Substitutions in a nanobody against an SCP2 domain-containing protein

Target, SCP2 domain-containing protein from Parvularcula (possibly one domain of it): MSSIASSLETAAKESFLAPFAGVLRIECTDDGSSLWIDGREDAVAISEAAPPEVMSRFCLWRGDGQVLRTVLSGQRRLETAMTAGQLKISGDMAVMARLKIRDFE
Starting nanobody: QVQLVESGGGSVQAGGSLRLSCAASGSTSNIFVMAWFRQAPGKGREGVAVIFLQAYPFDAVKGRFTISQDNAKNTLYLQMNSLKPEDTAMYYCAAKLPGSGGFELSLEESYLYWGQGTQVTVSS

Predicted complex (target, then binder):
Amino acid sequence: MSSIASSLETAAKESFLAPFAGVLRIECTDDGSSLWIDGREDAVAISEAAPPEVMSRFCLWRGDGQVLRTVLSGQRRLETAMTAGQLKISGDMAVMARLKIRDFE
Amino acid sequence: QVQLVESGGGSVQAGGSLRLSCAASGSTSNIFVMAWFRQAPGKGREGVAVIFLQAYPFDAVKGRFTISQDNAKNTLYLQMNSLKPEDTAMYYCAAKLPGSGGFELSLEESYLYWGQGTQVTVSS
């Protein structure tokens, strides 16, 4: 049975093209599933399981799958989803300072 | 419209300290992110520190500079310690609105409003 987070994998691969010296966890509030974006090495690695040695040092994005999909596909800006209360960001906020999200303009 | 005015720049010997201030006025309730940038002669603008839910100094100044803000006074601060000659630059305050630019907080293109800058000169 596929999780909602697994359905986001292609969009996430297209959005996170550069490493950012950290780990991002994207959690879908619909079913509690997560997608992990590991930007610690020379290439971004995306997985459904937590990467090794992450412990509790990761940034967390929480939102429903449709909100997350629209942000990751470039249909909606991250800031707009946050301001609307539809996407919550917590955890290791240093990730957000280094993160580079592809601009599909 | 938002207006940003920096102050506190000056000349100091290496190892010294300075505290920069940025007063924000106008429609400040719309500000999403505030940051400090700097530009040394012949270089582009470089992100120095940002506040996004919490303070984050970028790598070049980590451990030496501290960004903070006083929401009651709409003022952003940069405490600069252990100053080095390579910190010599024009320092700018910047503000990002929701939906403006891309999402990369270290890039000047993400910020819509800018102050005129305050000069910091560090002599050896």
């Amino acid at each position: 049975m596929s999780s909602i987070a697994s359905s986001l994998e292609t969009a996430a691969k297209e959005s996170f093209l550069a490493p950012f010296a950290g780990v991002l966890r994207i959690e879908c509030t619909d079913d509690g599933s997560s997608l992990w974006i590991d930007g610690r090495e020379d290439a971004v690695a995306i997985s459904e399981a937590a990467p090794p040695e992450v412990m509790s040092r990761f940034c967390l994005w929480r939102g429903d799958g449709q909100v997350l999909r629209t942000v990751l596909s470039g249909q909606r800006r991250l800031e707009t989803a946050m301001t609307a209360g539809q996407l919550k960001i917590s955890g290791d906020m240093a990730v957000m300072a280094r993160l580079k999200i592809r601009d599909f303009e | 419209q938002v207006q940003l005015v920096e102050s506190g720049g000056g000349s100091v010997q290496a190892g010294g300290s300075l505290r920069l201030s940025c007063a924000a006025s106008g429609s400040t309730s719309n500000i999403f992110v505030m940051a400090w940038f700097r530009q040394a002669p012949g270089k582009g603008r470089e992100g120095v520190a940002v506040i996004f839910l919490q303070a984050y100094p970028f790598d070049a100044v980590k451990g030496r500079f501290t960004i903070s803000q006083d929401n009651a006074k709409n003022t952003l601060y940069l405490q600069m310690n252990s100053l080095k000659p390579e910190d010599t630059a024009m320092y700018y305050c910047a503000a990002k609105l929701p939906g403006s630019g891309g999402f990369e907080l270290s890039l000047e293109e993400s910020y819509l409003y800018w102050g005129q800058g305050t000069q910091v000169t560090v002599s050896s």

Nothing here was measured in a lab; the structures and every effect on binding are a model's predictions.

1. The first trial makes one substitution in the binder's CDR3, Gly102 to Pro. The starting complex has no reliable modelled pose, so what Gly102 touches can't be said. Gly102 to Pro, applied to this binder, is predicted to yield a tighter binder of the target, and it is carried forward. Pro102 now packs against the target's Asp103. A likely reason is that proline is more rigid than glycine and offers more surface for contact.

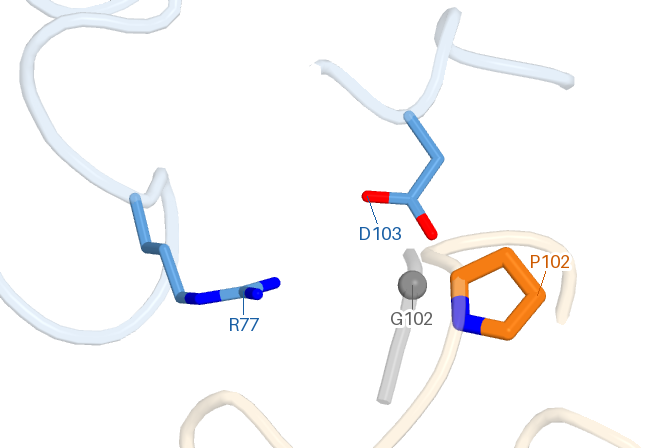
Gly102 to Pro in close-up, with the old side chain gray, the new one orange and the target's Arg77 and Asp103 blue. Throughout, dashed lines are the polar contacts of just the one model drawn; the text goes by what most predictions agree on, which may be fewer bonds.

2. Next come Phe32 to Asn (CDR1), Tyr56 to Asn (CDR2) and Glu104 to Asp (CDR3). In the running best, Phe32 packs on the target's Glu79, Met82 and Thr83. Tyr56 packs on Ala94, Ala97 and Arg98 and hydrogen-bonds to Arg98, while Glu104 packs on Lys100. The predicted outcome of the three together for engagement of the target was a large loss, so none is kept. The new contacts can't be modelled reliably. Asparagine has no aromatic ring, so lost packing at 32 and 56 probably contributes, though the trial can't separate the three.

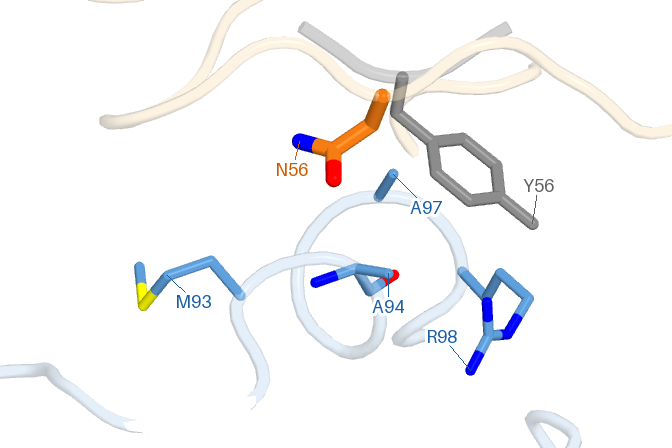
Tyr56 to Asn in close-up, with the target's Met93, Ala94, Ala97 and Arg98.

3. This trial pairs Tyr56 to Phe in CDR2 with Pro98 to Asn in CDR3. Tyr56 has the packing and the Arg98 hydrogen bond described above; Pro98 only grazes the target's Glu79. As long as both substitutions are included, the binder is expected to underperform the running best, by a plain margin, and it is set aside. No trustworthy pose shows the new contacts. Phenylalanine keeps the ring but has no hydroxyl, so it can't replace the side-chain hydrogen bond to Arg98. That may be part of the cost, with Asn98 possibly adding to it.

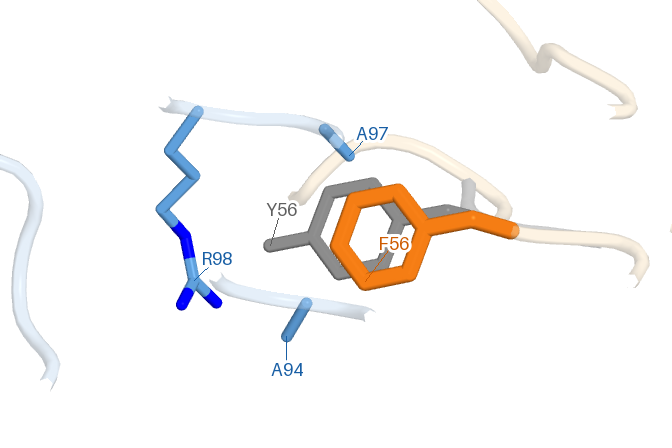
Tyr56 to Phe in close-up, with the target's Ala94, Ala97 and Arg98.

4. Here the substitutions are Phe32 to Arg (CDR1), Tyr56 to Met and Phe58 to Met (both CDR2). Phe32 and Tyr56 hold the contacts already given, and Phe58 lies lightly against the target's Ala97. When the three were modeled together, the complex with the target was predicted to be strongly destabilized, and the running best stands. The variant's contacts are too uncertain to describe. All three substitutions remove an aromatic ring, and methionine can't restore the hydrogen bond to Arg98; which change matters most is unknown.

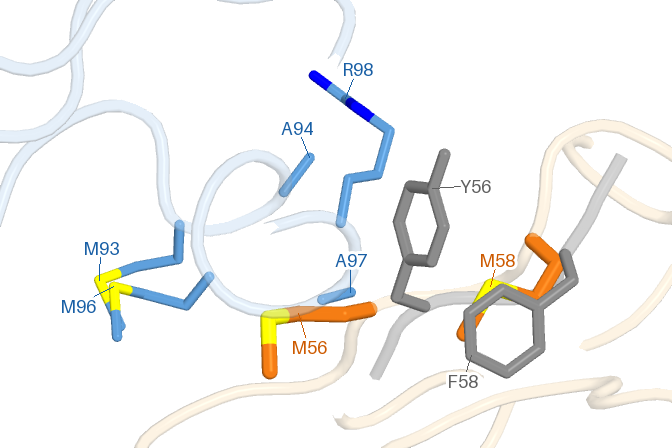
Tyr56 to Met and Phe58 to Met in close-up, with the target's Met93, Ala94, Met96, Ala97 and Arg98.

5. A single CDR3 substitution follows, Lys96 to His. Lys96 packs on the target's Glu79 and forms a salt bridge with it. Following Lys96 to His, the complex with the target is predicted to be less stable, a plain loss, and Lys96 stays. His96 makes a hydrogen bond to Glu79 instead of the salt bridge. Elsewhere, the binder's Phe52 gains packing on Met93 and Pro98 on Glu79, but Pro102 loses Asp103 and Phe103 loses its backbone pairing with Ile101. Histidine is mostly uncharged near neutral pH, so it probably answers the acidic Glu79 less well.

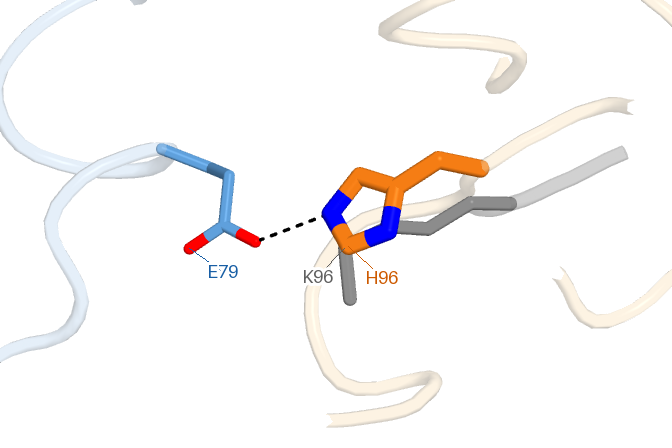
Lys96 to His in close-up, with the target's Glu79.

6. Three substitutions to serine come together: Asn30 (CDR1), Gln54 (CDR2) and Glu109 (CDR3). Asn30 and Glu109 have no steady contact with the target; Gln54 packs on its Met93. The triple substitution Asn30 to Ser, Gln54 to Ser and Glu109 to Ser in the binder — predicted to strengthen binding to the target, and all three are carried forward. Ser54 now only brushes Met93, and the other two serines still touch nothing steadily. The contacts therefore don't explain the gain, and it can't be assigned to any one serine.

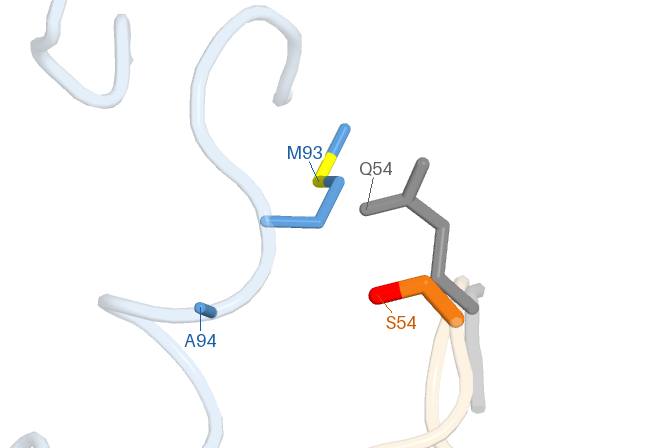
Gln54 to Ser in close-up, with the target's Met93 and Ala94.

7. This trial returns two positions to their starting residues: Ser54 to Gln in CDR2 and Pro102 to Gly in CDR3. Ser54 brushes the target's Met93, and Pro102 packs on its Asp103. The pair, applied to this binder, is predicted to yield a plainly looser binder of the target, and Ser54 and Pro102 remain. Gln54 regains its packing on Met93, while Gly102 makes only slight contact with Asp103. The weaker contact at 102 is a plausible cause and agrees with the first trial, but Gln54 may also contribute.

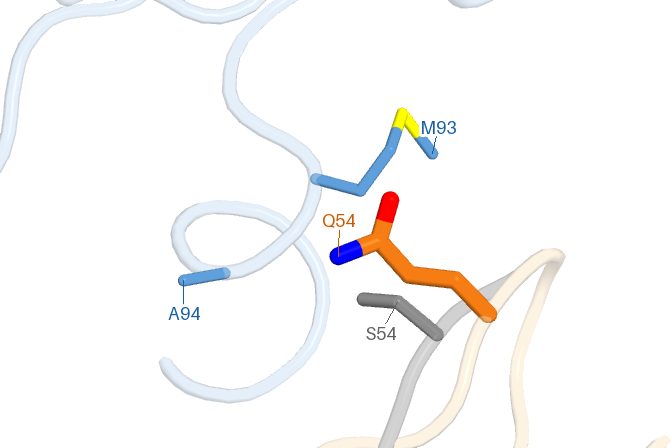
Ser54 to Gln in close-up, with the target's Met93 and Ala94.

8. Now CDR3 takes Ser100 to Ile and Phe103 to Pro. Ser100 has no steady contact. Phe103 packs on the target's Leu78, Glu79, Met96 and Ile101 and pairs backbone to backbone with Ile101. The predicted outcome of the two for engagement of the target was a large loss, and neither is kept. The new contacts can't be modelled with confidence. Proline lacks the aromatic ring that fills this site, which probably hurts, though Ile100 can't be cleared of blame.

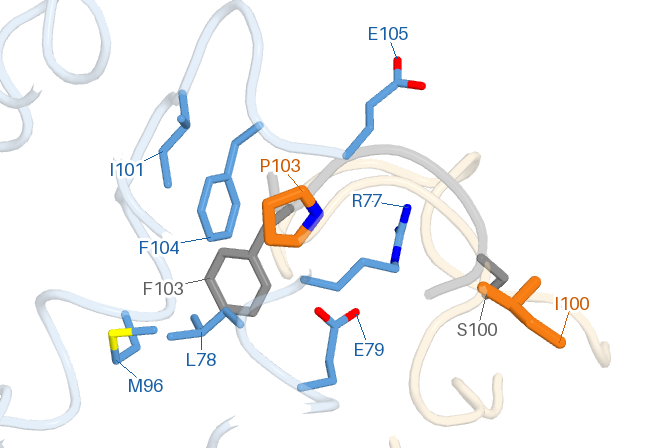
Phe103 to Pro and Ser100 to Ile in close-up, with the target's Arg77, Leu78, Glu79, Met96, Ile101, Phe104 and Glu105.

9. Two more CDR3 substitutions: Lys96 to Arg and Phe103 to Trp. Lys96 holds the salt bridge to the target's Glu79, and Phe103 has the packing and backbone pairing just described. As long as both are included, the binder is predicted to outbind the running best, so both are carried forward. Arg96 keeps the salt bridge, though it sits near the like-charged Arg77. Trp103 keeps all of Phe103's contacts, and its side chain adds a hydrogen bond to the backbone of Met96. Phe52 gains Met93, Ser100's backbone bonds to Arg77, and Glu104 forms a salt bridge with Lys100; Leu53 loses Ile89. Tryptophan's larger, more polar ring system may explain part of the gain, but the trial doesn't separate it from Arg96.

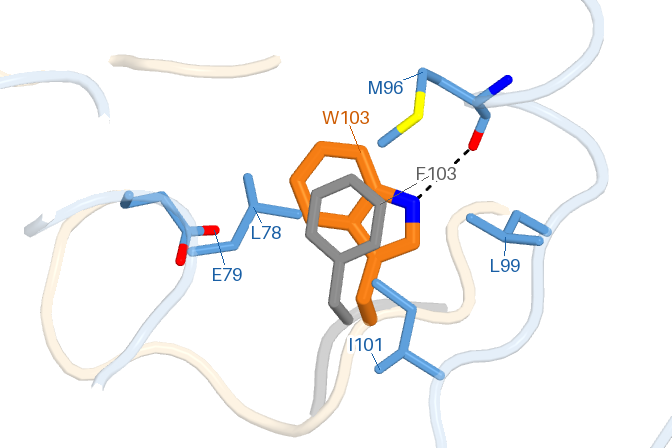
Phe103 to Trp in close-up, with the target's Leu78, Glu79, Met96, Leu99 and Ile101.

10. Phe58 to Tyr in CDR2 is combined with Ser100 to Asn in CDR3. Phe58 lightly touches the target's Ala97, and Ser100's backbone hydrogen-bonds to Arg77. When both were modeled, the complex with the target was predicted to be strongly destabilized, and neither is kept. The pose shifts: Tyr58 packs on Met93 and Ala94, and Asn100 has no steady contact. Tyr56 trades Ala94 for Met82 and Ile89, Pro98 gains Glu79, Phe52 loses Met82 and Leu53 loses Met93. Tyrosine's added hydroxyl may fit poorly beside these nonpolar residues, but that is only a guess.

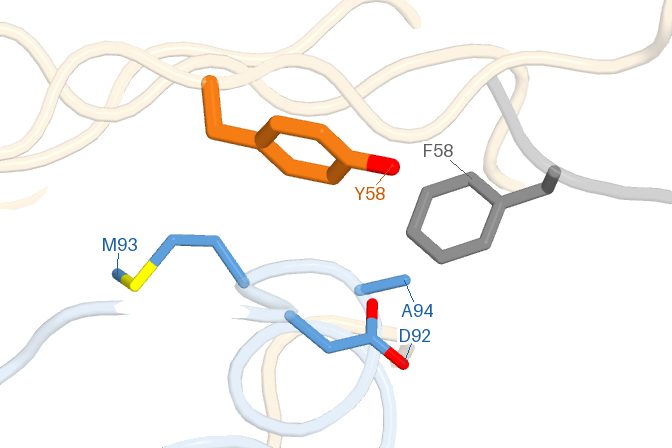
Phe58 to Tyr in close-up, the old binder laid onto the new pose, with the target's Asp92, Met93 and Ala94.

11. Phe58 to Tyr appears again, now with Trp103 to Phe and Ser106 to Ala in CDR3. Phe58 is still a light touch on the target's Ala97, Trp103 has the packing and two hydrogen bonds to the target's backbone described above, and Ser106 has no steady contact. Following these substitutions, the complex with the target is predicted to be far less stable, and the running best is unchanged. Phe103 keeps the packing but loses both hydrogen bonds. Tyr58 and Ala106 change little locally. Phe32 gains Thr83, while Tyr56's packing on Arg98, Ser100's bond to Arg77 and Pro102's contact with Asp103 disappear. Phenylalanine's nonpolar side chain can't replace tryptophan's hydrogen bond, a likely part of the loss.

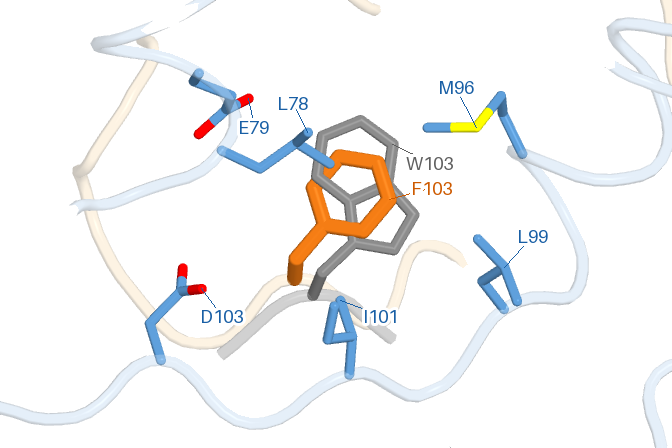
Trp103 to Phe in close-up, with the target's Leu78, Glu79, Met96, Leu99, Ile101 and Asp103.

12. This trial joins Tyr56 to Glu and Phe58 to Tyr in CDR2 with Arg96 to Ser in CDR3. Tyr56 packs on the target's Ala94, Ala97 and Arg98 and hydrogen-bonds to Arg98; Phe58 grazes Ala97; Arg96 forms the salt bridge to Glu79. The CDR2 and CDR3 triple substitution in the binder — predicted to weaken binding to the target severely, so it is dropped. None of the new contacts is modelled reliably. Serine is uncharged and can't replace the salt bridge, a probable but not isolated cause.

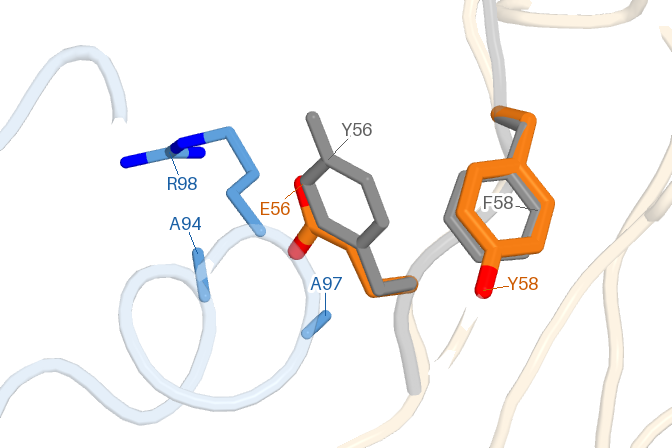
Tyr56 to Glu and Phe58 to Tyr in close-up, the variant laid onto the earlier design's pose, with the target's Ala94, Ala97 and Arg98.

13. CDR3 now takes Ser100 to Asn and Glu104 to Asp. Ser100's backbone bonds to the target's Arg77; Glu104 packs on Lys100 and forms a salt bridge with it. The pair, applied to this binder, is predicted to yield a much looser binder of the target, and both original residues stay. Asn100 has no steady contact. Asp104 still packs on Lys100, but without the salt bridge. Pro98 gains Glu79, and Arg96 moves away from Arg77. Aspartate has the same charge on a shorter side chain, so it may reach Lys100 less well.

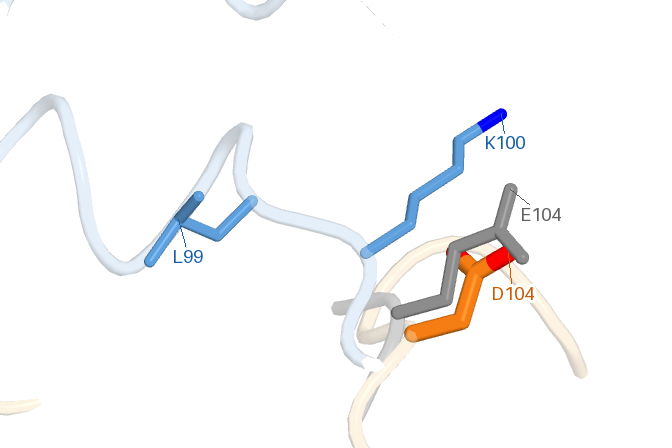
Glu104 to Asp in close-up, with the target's Leu99 and Lys100.

14. Ser100 to Asn returns, this time with Trp103 to Phe. The contacts at stake are Ser100's backbone bond to the target's Arg77 and Trp103's packing, backbone pairing with Ile101 and side-chain bond to the backbone of Met96. The predicted outcome of the pair for engagement of the target was a large loss, and it is not kept. Phe103 retains the packing and the pairing but not the Met96 bond; Asn100 holds nothing steadily. Leu53 gains Met82 and Ile89, and Pro98 gains Glu79. Phe52 loses Met93, Glu104 loses its salt bridge, and Arg96 is no longer close to Arg77. The missing tryptophan hydrogen bond again fits the loss, without proving it.

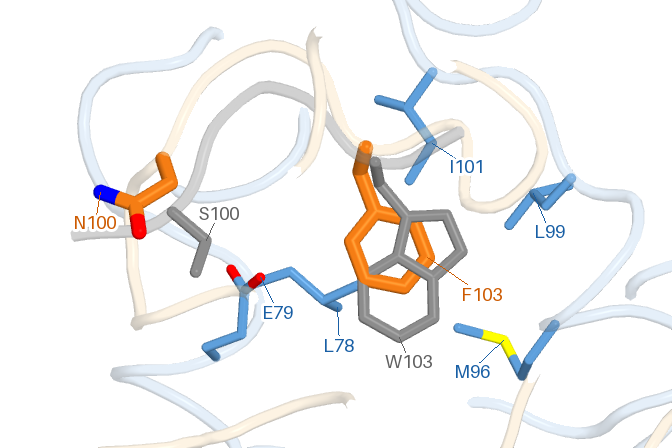
Trp103 to Phe and Ser100 to Asn in close-up, with the target's Leu78, Glu79, Met96, Leu99 and Ile101.

15. Arg96 to Gln and Ser100 to Trp are tried together in CDR3. Arg96 supplies the salt bridge to the target's Glu79, and Ser100 the backbone bond to Arg77. As long as both are included, the binder is expected to fall far short of the running best, and they are rejected. The pose is different: Trp100 packs on Gly91 and Asp92, and Gln96 has no steady contact. Tryptophan is far bulkier than serine and may not fit the original arrangement, while neutral glutamine can't form the salt bridge.

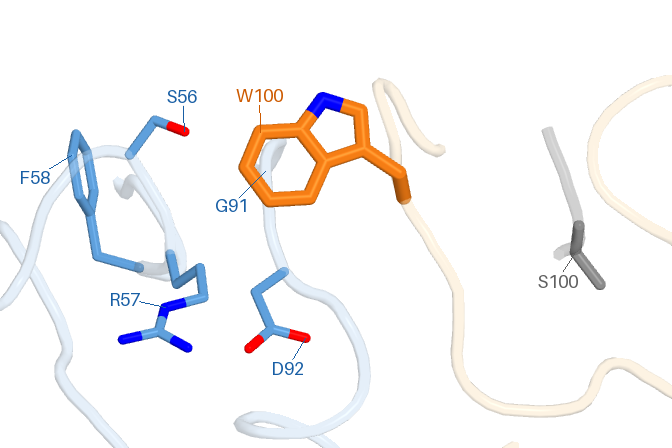
Ser100 to Trp in close-up, the old binder laid onto the new pose, with the target's Ser56, Arg57, Phe58, Gly91 and Asp92.

16. Ser54 to Asp in CDR2 accompanies Ser100 to Val in CDR3. Ser54 brushes the target's Met93, and Ser100's backbone bonds to Arg77. When the two were modeled, the complex with the target was predicted to be strongly destabilized, and both serines stay. Asp54 packs on Met93, whereas Val100 has no steady contact. Pro98 gains Glu79, and Arg96 leaves Arg77's vicinity. A charged aspartate against nonpolar methionine is a poor match, which may add to the cost of the lost Arg77 bond.

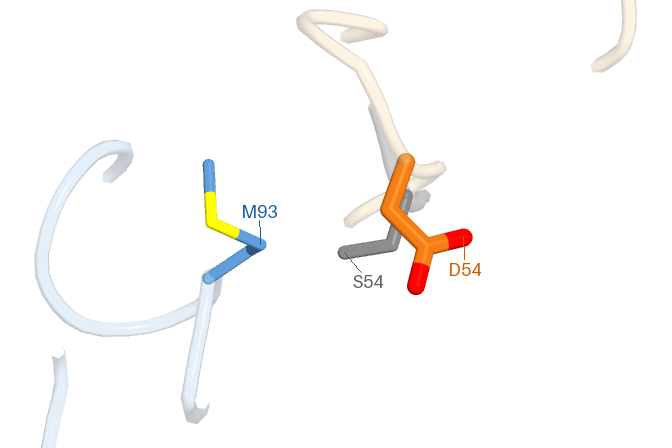
Ser54 to Asp in close-up, with the target's Met93.

17. Three CDR3 substitutions come next: Arg96 to Lys, Trp103 to Phe and Leu107 to Ser. Arg96 and Trp103 have the contacts already described, and Leu107 has none that is steady. Following these substitutions, the complex with the target is predicted to be far less stable, and none is adopted. Lys96 keeps the salt bridge to Glu79 and is no longer crowded by Arg77. Phe103 keeps its packing and the Ile101 pairing but loses the Met96 bond. Ser107 touches nothing steadily. Leu53 gains Met82 and Ile89, and Phe58 packs on Ala97, but Tyr56 loses its packing on Arg98 and Ser100 its bond to Arg77. With the salt bridge intact, the lost tryptophan bond is a more likely contributor than position 96.

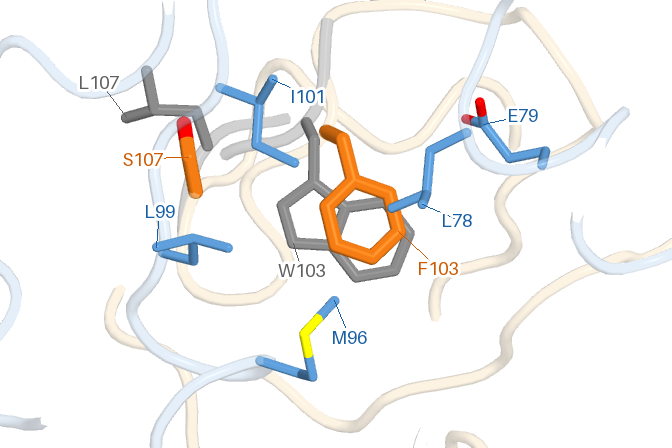
Trp103 to Phe and Leu107 to Ser in close-up, with the target's Leu78, Glu79, Met96, Leu99 and Ile101.

18. This trial combines Phe32 to Tyr in CDR1 with Phe52 to Ser and Phe58 to Tyr in CDR2. In the running best, Phe32 packs on the target's Glu79 and Met82, Phe52 on Met82, Met93 and Met96, and Phe58 lightly on Ala97. The aromatic-site triple substitution in the binder — predicted to weaken binding to the target severely, so it is not kept. The pose shifts. Tyr32 hydrogen-bonds to Glu79 and packs on Met82 and Thr83. Ser52 packs on Lys88 and bonds to the backbone of Ile89 through both its side chain and its backbone. Tyr58 has no steady contact, Leu53 loses Met93, and Tyr56 loses Ala94 and Ala97. Small, polar serine can't fill phenylalanine's place among the methionines, a likely cause though not an isolated one.

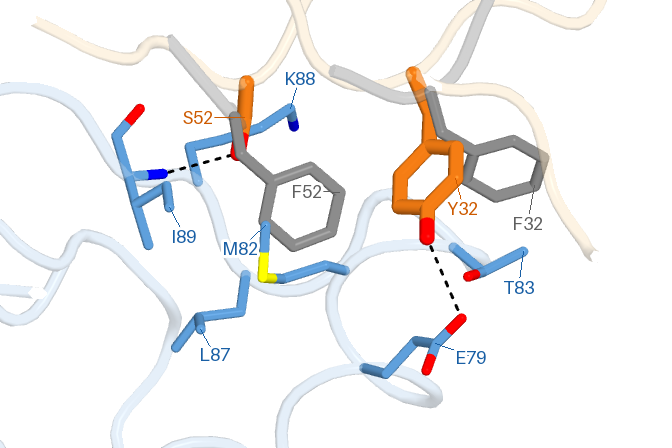
Phe52 to Ser and Phe32 to Tyr in close-up, the old binder laid onto the new pose, with the target's Glu79, Met82, Thr83, Leu87, Lys88 and Ile89.

The overall best is the binder from trial 9, carrying Asn30 to Ser, Gln54 to Ser, Lys96 to Arg, Gly102 to Pro, Phe103 to Trp and Glu109 to Ser. It is predicted to bind far better than the start, with moderate confidence in its modelled interface.

Best design: QVQLVESGGGSVQAGGSLRLSCAASGSTSSIFVMAWFRQAPGKGREGVAVIFLSAYPFDAVKGRFTISQDNAKNTLYLQMNSLKPEDTAMYYCAARLPGSGPWELSLESSYLYWGQGTQVTVSS

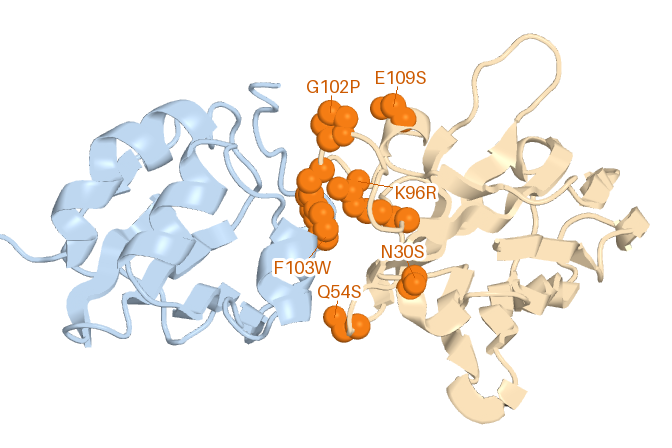
The whole final complex, with the target pale blue, the binder pale orange and the side chains that differ from the start shown as orange spheres.

What this target wants from a binder, as far as the predictions go, is an aromatic surface framed by charges. Binder positions 32, 52 and 103 face the target's Met82, Met93, Met96, Leu78 and Ile101, and the predictions favor Phe, Phe and Trp there. Tyr56 suits Ala94, Ala97 and Arg98 by combining a ring with a hydrogen bond; Asn, Phe, Met and Glu all appear only in losing combinations. At 96, a basic residue answers Glu79. Histidine alone is predicted to be worse, and arginine's edge over lysine is unproven. Glu104 suits Lys100, and both trials with Asp there lose.

Pro102 has the clearest support, since it improves the prediction on its own. Ser100 works through its backbone, and every replacement sits in a losing combination, so it is best left alone. The same caution covers Phe58, where neither Tyr nor Met appears in a winning design. Ser54 belongs to a better design, though its contacts don't say why. The things to avoid are polar or charged residues in place of the aromatics, and loss of charge opposite Glu79. Most of these trials changed several residues at once, so single substitutions would be the best way to test the advice.